The starting design is an antibody Fv that sits across a helix of its target, an SGNH/GDSL hydrolase family protein from Paraburkholderia terrae. All structures here, and all gains, losses and ties in binding, are computed estimates rather than measurements.

Target sequence: MRSEFRVLFVGNSYTTRNDMPTMLARLLEAGIPDMQVKVDVLAFGGASLAAHWNRGEVQKRLAAQKWNAVVLQDQSTRPLRALKSMQEHVRRFVDEIQISGAKPYLYMTWARKNDPASQANIVTAFQGLAKVTGARVIPVGLA

Starting design: VH: EVQLVESGGGLVKPGGSLKLSCAASGFTFSEYLMSWVRQTPEKRLELVAHISSMGSMTYYPDTVKGRFTISRDNAKNTLYLQMSSLKSEDTAMYYCTRTDLGIRAFDYWGQGTTLTVSS VL: DIVMTQSHKFMSTSVGDRVSITCKASQDIEDDLAWYQQRPGQSPKLLIYSASNRFTGVPDRFTGSGSGTDFTFTISSVQAEDLAVYYCQQYDSYPDTFGGGTKLEIK

HC and LC mark the binder's heavy and light chains, each numbered sequentially rather than by an antibody scheme. Residues without a chain label belong to the target.

The central helix presents R91, V94, D95, E96, Q98 and I99. Serines in CDR-H2 hydrogen-bond to R91, D95 and E96, while HC L101 lies between this helix and T133. HC L33, HC H50, HC M57 and LC Y94 surround I99. To one side, acidic LC residues form salt bridges with K103 and R136 on the target's strands.

## Design 1: HC T58I

Versus the starting design, HC T58I is predicted to bind worse. This CDR-H2 position only grazes I99, with either side chain. Isoleucine gives up a hydroxyl and gains no packing, but the contacts do not explain the loss.

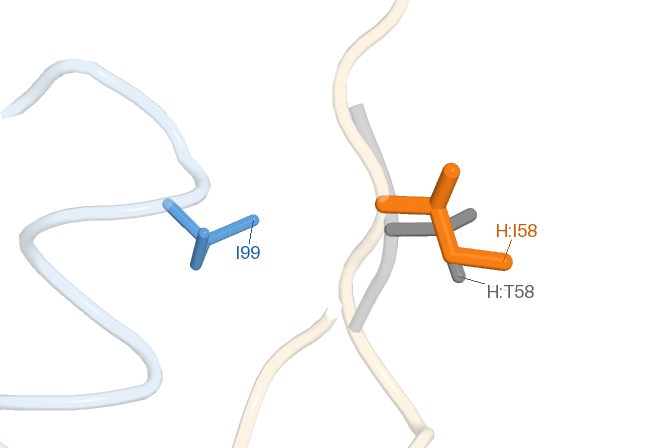
HC T58I beside I99, with the old side chain gray, the new one orange and target residues blue. These views use one predicted model apiece and draw its polar contacts as dashes; the description keeps to bonds found in a majority of the models.

## Design 2: HC S30D and G102D

HC S30D and G102D, compared with the starting design, produce far looser predicted binding. HC S30 in CDR-H1 lies at the fringe of R91, and HC G102 in CDR-H3 skims the stretch from K131 to G134. The variant cannot be placed reliably, so its contacts are unknown. A charged side chain may fit poorly where glycine approaches the target, though neither edit is tested alone.

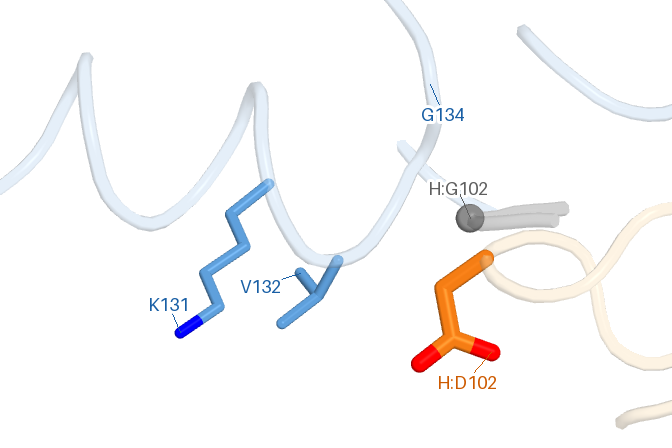
HC G102D with K131, V132 and G134.

## Design 3: HC L33V, I51G and S53R

As far as predicted binding goes, combining HC L33V, I51G and S53R is strongly detrimental. The model finds no dependable arrangement for the complex. Valine shortens a CDR-H1 side chain that rests on I99, and glycine may loosen CDR-H2. Arginine replaces a serine bonded to R91 and D95, bringing bulk and positive charge near R91. Any of these could contribute.

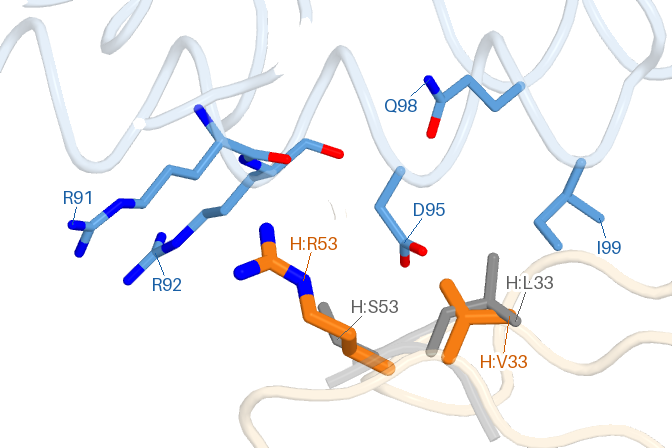
HC S53R and L33V with R91, R92, D95, Q98 and I99.

## Design 4: HC E31Y, S52R and S56W

Versus the starting design, the variant with HC E31Y, S52R and S56W is expected to bind far worse. Its position on the target is uncertain. Originally, HC E31 in CDR-H1 lies against R91 and bonds to it through the backbone, while both CDR-H2 serines hydrogen-bond to E96. Three large replacements plausibly crowd a surface that small hydroxyl groups fit closely.

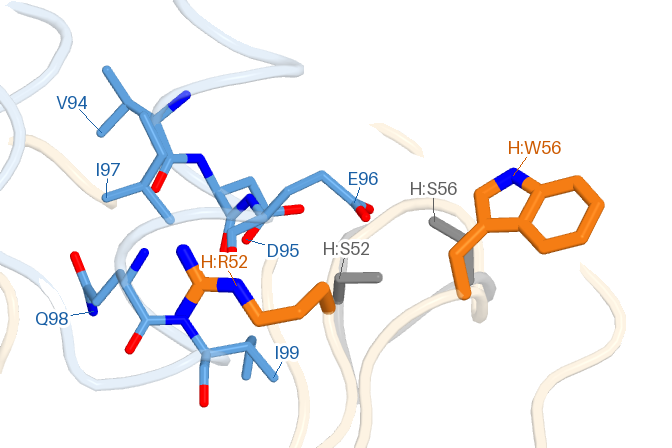
HC S52R and S56W laid onto the earlier design's pose, with the target from V94 to I99.

## Design 5: HC L33Q and H50P, LC D32E

HC L33Q, HC H50P and LC D32E, compared with the starting design, produce tighter predicted binding. Glutamine keeps the leucine's contact with I99 and adds a hydrogen bond to D95, suiting a spot where nonpolar and charged surfaces meet. Proline in CDR-H2 still touches I99, and glutamate in CDR-L1 preserves the salt bridge to K103, although LC Y94 stops resting on Q98.

The new bond is a plausible source of the gain, but the edits are not separated. All three carry forward in the best design so far.

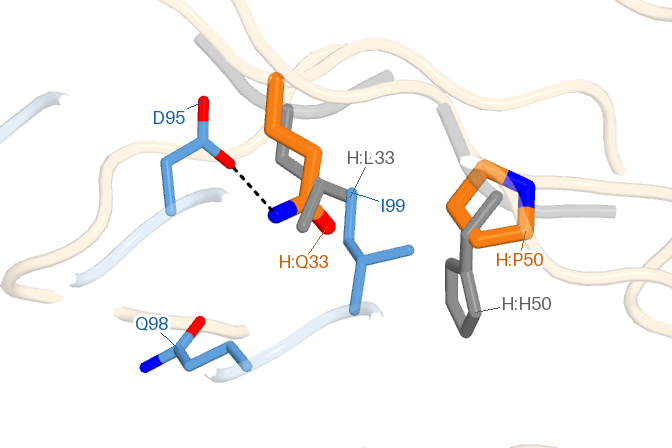
HC L33Q and H50P with D95, Q98 and I99.

## Design 6: HC S30D and Q33M, LC E32D

For modelled binding, the combination of HC S30D, HC Q33M and LC E32D is detrimental. HC D30 gains a backbone hydrogen bond to R91, but methionine, while still touching I99, cannot reproduce the glutamine's bond to D95. The shorter LC D32 has no stable hold on K103 here, and HC M57 leaves L62. The lost polar contacts probably outweigh the new one.

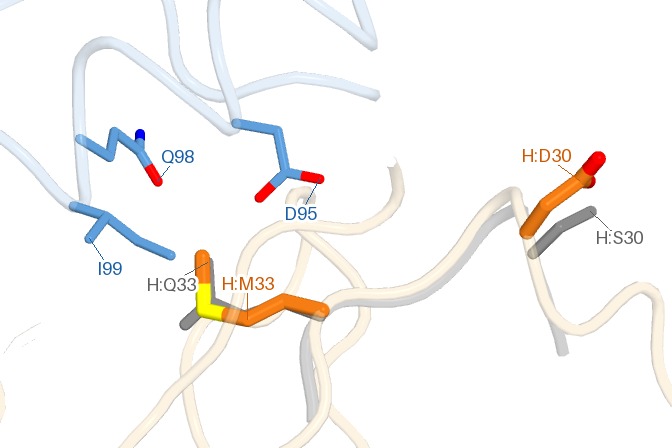
HC Q33M and S30D with D95, Q98 and I99.

## Design 7: HC L101F and R104F

Versus the best design so far, the CDR-H3 pair HC L101F and R104F is predicted to bind far worse. No trustworthy complex emerges. HC L101 normally nestles among R91, V94, D95 and T133, while HC R104 just brushes Q98. A rigid ring may be too wide for the leucine's site, though the second phenylalanine could also be responsible.

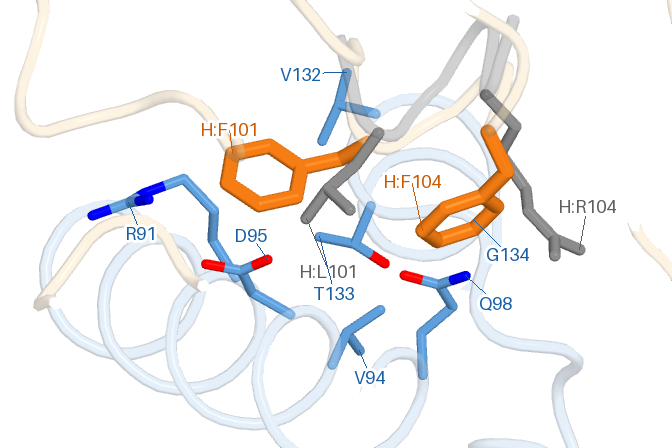
HC L101F and R104F with R91, V94, D95, Q98 and V132 to G134.

## Design 8: LC Y94N

LC Y94N, compared with the best design so far, produces tighter computed binding. In CDR-L3, the tyrosine's packing against I99 gives way to a hydrogen bond from asparagine to the I99 backbone. LC D92 also gains a backbone bond to K103. Near the end of a helix, backbone carbonyls often lack partners, which may explain why a small amide serves better than a ring. The edit is kept.

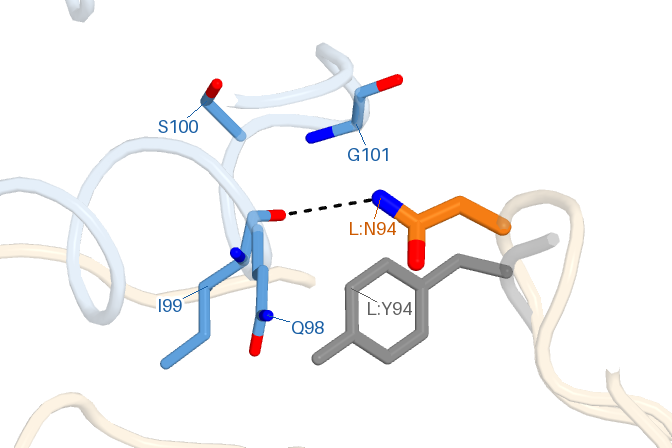
LC Y94N with Q98, I99, S100 and G101.

## Design 9: HC P50H and L101Q

As far as predicted binding goes, HC P50H with L101Q is about neutral. Histidine contacts I99, as proline does. HC Q101 still lies against R91, V94 and T133, and hydrogen-bonds to D95, to the R91 backbone and, through its own backbone, to Q98. HC Q33 also gains a bond to Q98.

The extra bonds may only repay the cost of taking polar groups out of water, or the two edits may offset each other. Neither is kept.

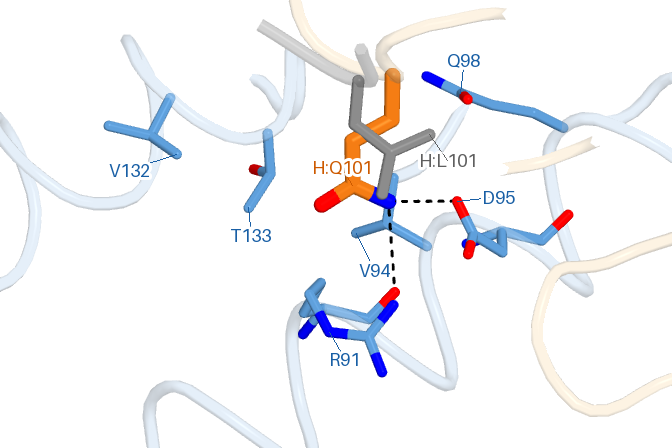
HC L101Q with R91, V94, D95, Q98, V132 and T133.

## Design 10: HC S30T and L101M

Versus the best design so far, the variant with HC S30T and L101M is predicted to bind better. Threonine stays as peripheral to R91 as serine was. Methionine retains the leucine's contacts and extends to Q98, suggesting that a long, flexible chain fills this site well. LC E32 adds a salt bridge to R136, while HC E31 loses its packing against R91.

The contacts point toward methionine, without isolating its effect. Both edits carry forward.

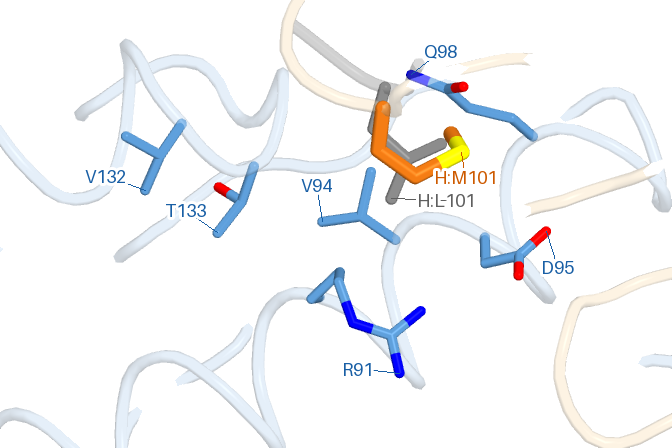
HC L101M with R91, V94, D95, Q98, V132 and T133.

## Design 11: HC P50H and M101L

Restoring two starting residues through HC P50H and M101L produces far looser predicted binding than the best design so far. Histidine keeps the I99 contact, but leucine misses V94 and Q98. HC E31 and HC S53 lose their bonds to R91, and HC M54 leaves W53. New contacts from HC Q33 to the D95 backbone and HC M57 to A63 apparently do not compensate. This supports methionine at HC 101, though histidine may share in the loss.

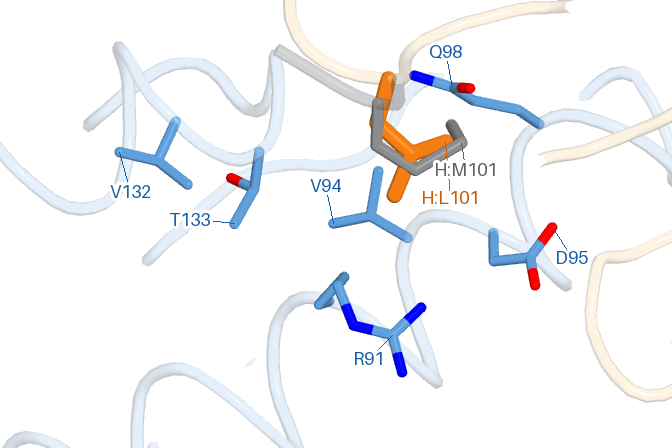
HC M101L with R91, V94, D95, Q98, V132 and T133.

## Design 12: HC R104D

In terms of expected binding, HC R104D is detrimental. In the best design so far, this arginine both hydrogen-bonds to Q98 and lies against it. Aspartate keeps a bond but loses the packing, while HC T30 gains a backbone bond to R91. Arginine sits close to the like-charged K103 in the starting design, yet reversing its charge does not help here, perhaps because its length matters more.

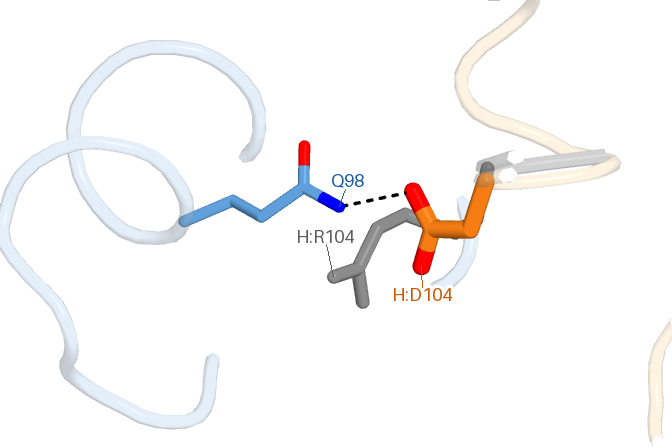
HC R104D beside Q98.

## Design 13: HC G102V

Versus the best design so far, HC G102V is modelled to bind worse. Glycine makes a backbone-to-backbone hydrogen bond with V132, which valine exchanges for packing against V132 and T133. Neighboring contacts rearrange, with some gains, but the HC E31 bond to R91 and the LC E32 bridge to R136 disappear. Having no side chain probably lets the loop approach closely, consistent with design 2.

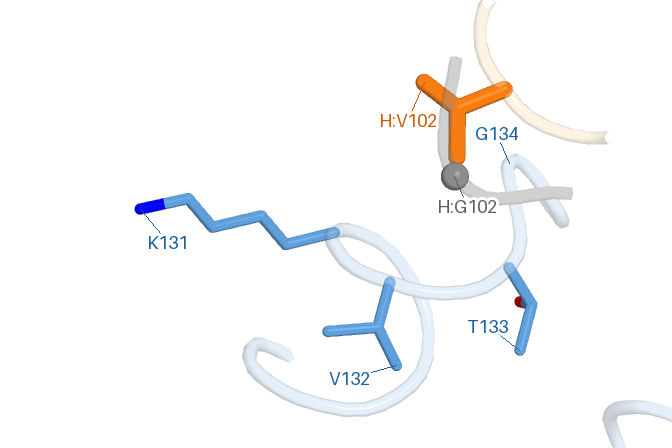
HC G102V with K131, V132, T133 and G134.

## Design 14: HC S53Y

HC S53Y, compared with the best design so far, produces looser predicted binding. Tyrosine spreads over R91, R92 and D95, bonds to R91 and the R92 backbone, and retains the backbone bond to D95. However, the serine's side-chain bond to D95 is gone, as is the HC E31 bond to R91. A small hydroxyl bridging R91 and D95 seems worth more than a broader contact.

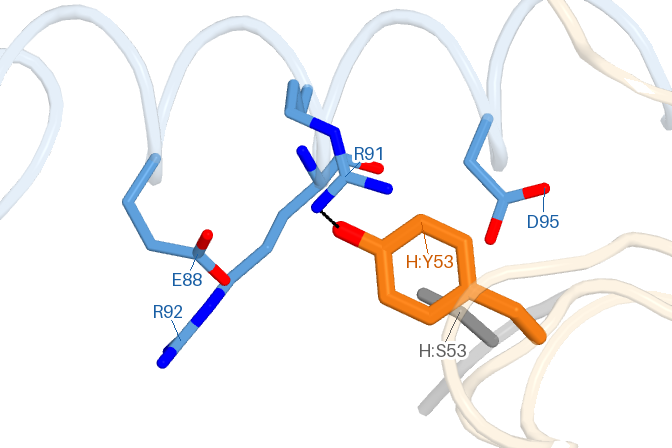
HC S53Y with E88, R91, R92 and D95.

## Design 15: HC M57W and LC N94L

As far as computed binding goes, HC M57W with LC N94L is strongly detrimental. In CDR-H2, tryptophan covers L62, E96 and I99 as methionine does, adds A63 and S100, and bonds to E96. Yet HC S52 loses E96, HC M54 loses R92 and HC M101 loses T133, as though the ring displaces its neighbors. LC L94 touches I99 but gives up the bond to its backbone. Either edit could account for much of the drop.

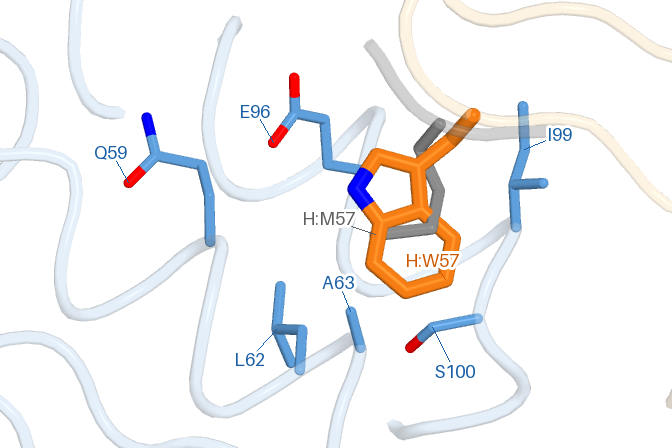
HC M57W with Q59, L62, A63, E96, I99 and S100.

## Design 16: HC I51L

Versus the best design so far, HC I51L is predicted to bind about equally well. Both isomers make only glancing contact with I99, so little change is unsurprising. HC Y59 gains contact with I99 and LC N94 gains bonds to Q98, without a clear benefit. The edit is not kept.

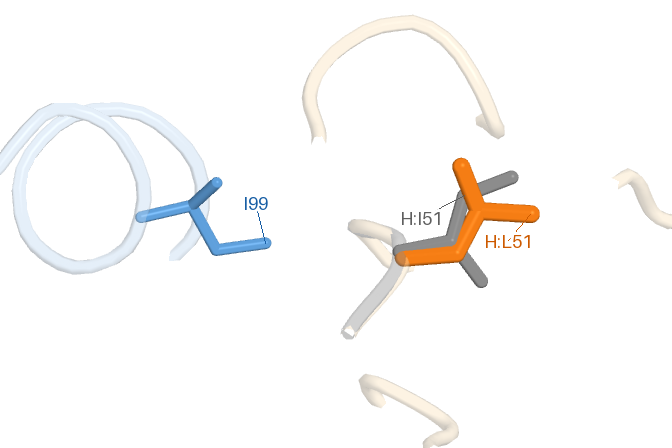
HC I51L beside I99.

## Design 17: HC S56L and M57L, LC E32D

HC S56L, HC M57L and LC E32D, compared with the best design so far, produce looser modelled binding. HC L56 touches W53 and E96 but cannot hydrogen-bond to the carboxylate as serine does. HC L57 gains S100 and loses L62. LC D32 holds K103 but no longer bridges to R136. Lost reach and lost polar partners offer a likely explanation, though their shares are unknown.

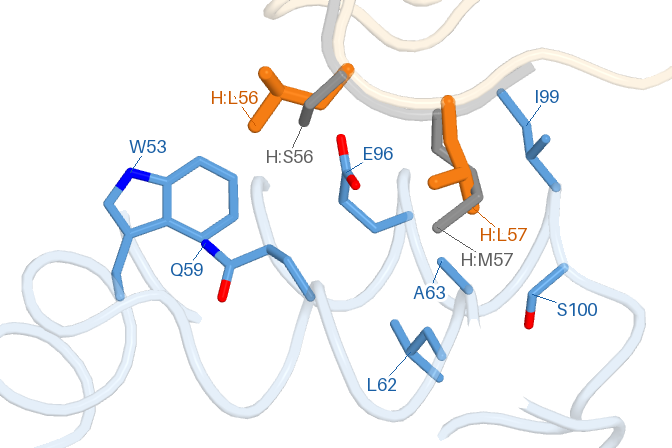
HC M57L and S56L with W53, Q59, L62, A63, E96, I99 and S100.

## What the predictions favor

The best design overall is design 10, which carries HC S30T, L33Q, H50P and L101M, with LC D32E and Y94N. It is predicted to bind far better than the starting design, and its interface is modelled with confidence. Only LC Y94N shows its benefit as a single edit.

Final design: VH: EVQLVESGGGLVKPGGSLKLSCAASGFTFTEYQMSWVRQTPEKRLELVAPISSMGSMTYYPDTVKGRFTISRDNAKNTLYLQMSSLKSEDTAMYYCTRTDMGIRAFDYWGQGTTLTVSS VL: DIVMTQSHKFMSTSVGDRVSITCKASQDIEDELAWYQQRPGQSPKLLIYSASNRFTGVPDRFTGSGSGTDFTFTISSVQAEDLAVYYCQQYDSNPDTFGGGTKLEIK

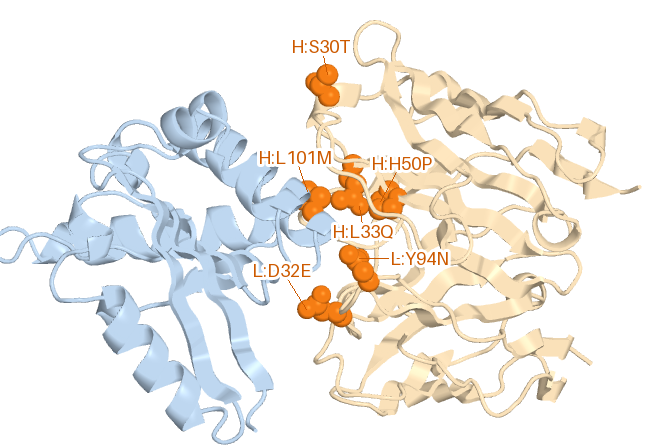
The final complex, with the target pale blue, the binder pale orange and side chains that differ from the start as orange spheres.

The predictions favor small hydroxyl side chains facing the charged part of the central helix: serine at HC 53 for R91 and D95, and at HC 52 and 56 for E96. Glutamine at HC 33 serves both D95 and I99, with proline at HC 50 also touching I99. Asparagine at LC 94 meets the backbone near the helix end.

The broader surfaces appear to suit long, flexible chains: methionine at HC 101 between the helix and T133, methionine at HC 57 across L62, E96 and I99, and arginine at HC 104 along Q98. Glycine at HC 102 allows backbone pairing with V132. The basic K103 and R136 are matched by acids at LC 30, 32 and 92, with glutamate at LC 32 able to reach both.

The predictions argue against bulky replacements for the CDR-H2 serines, a side chain at HC 102, and trading established hydrogen bonds for nonpolar contact. Every design that introduces a phenylalanine, tyrosine or tryptophan fares worse, although most carry other edits too. On this target, added contact is a poor guide to predicted binding when it costs the existing polar bonds.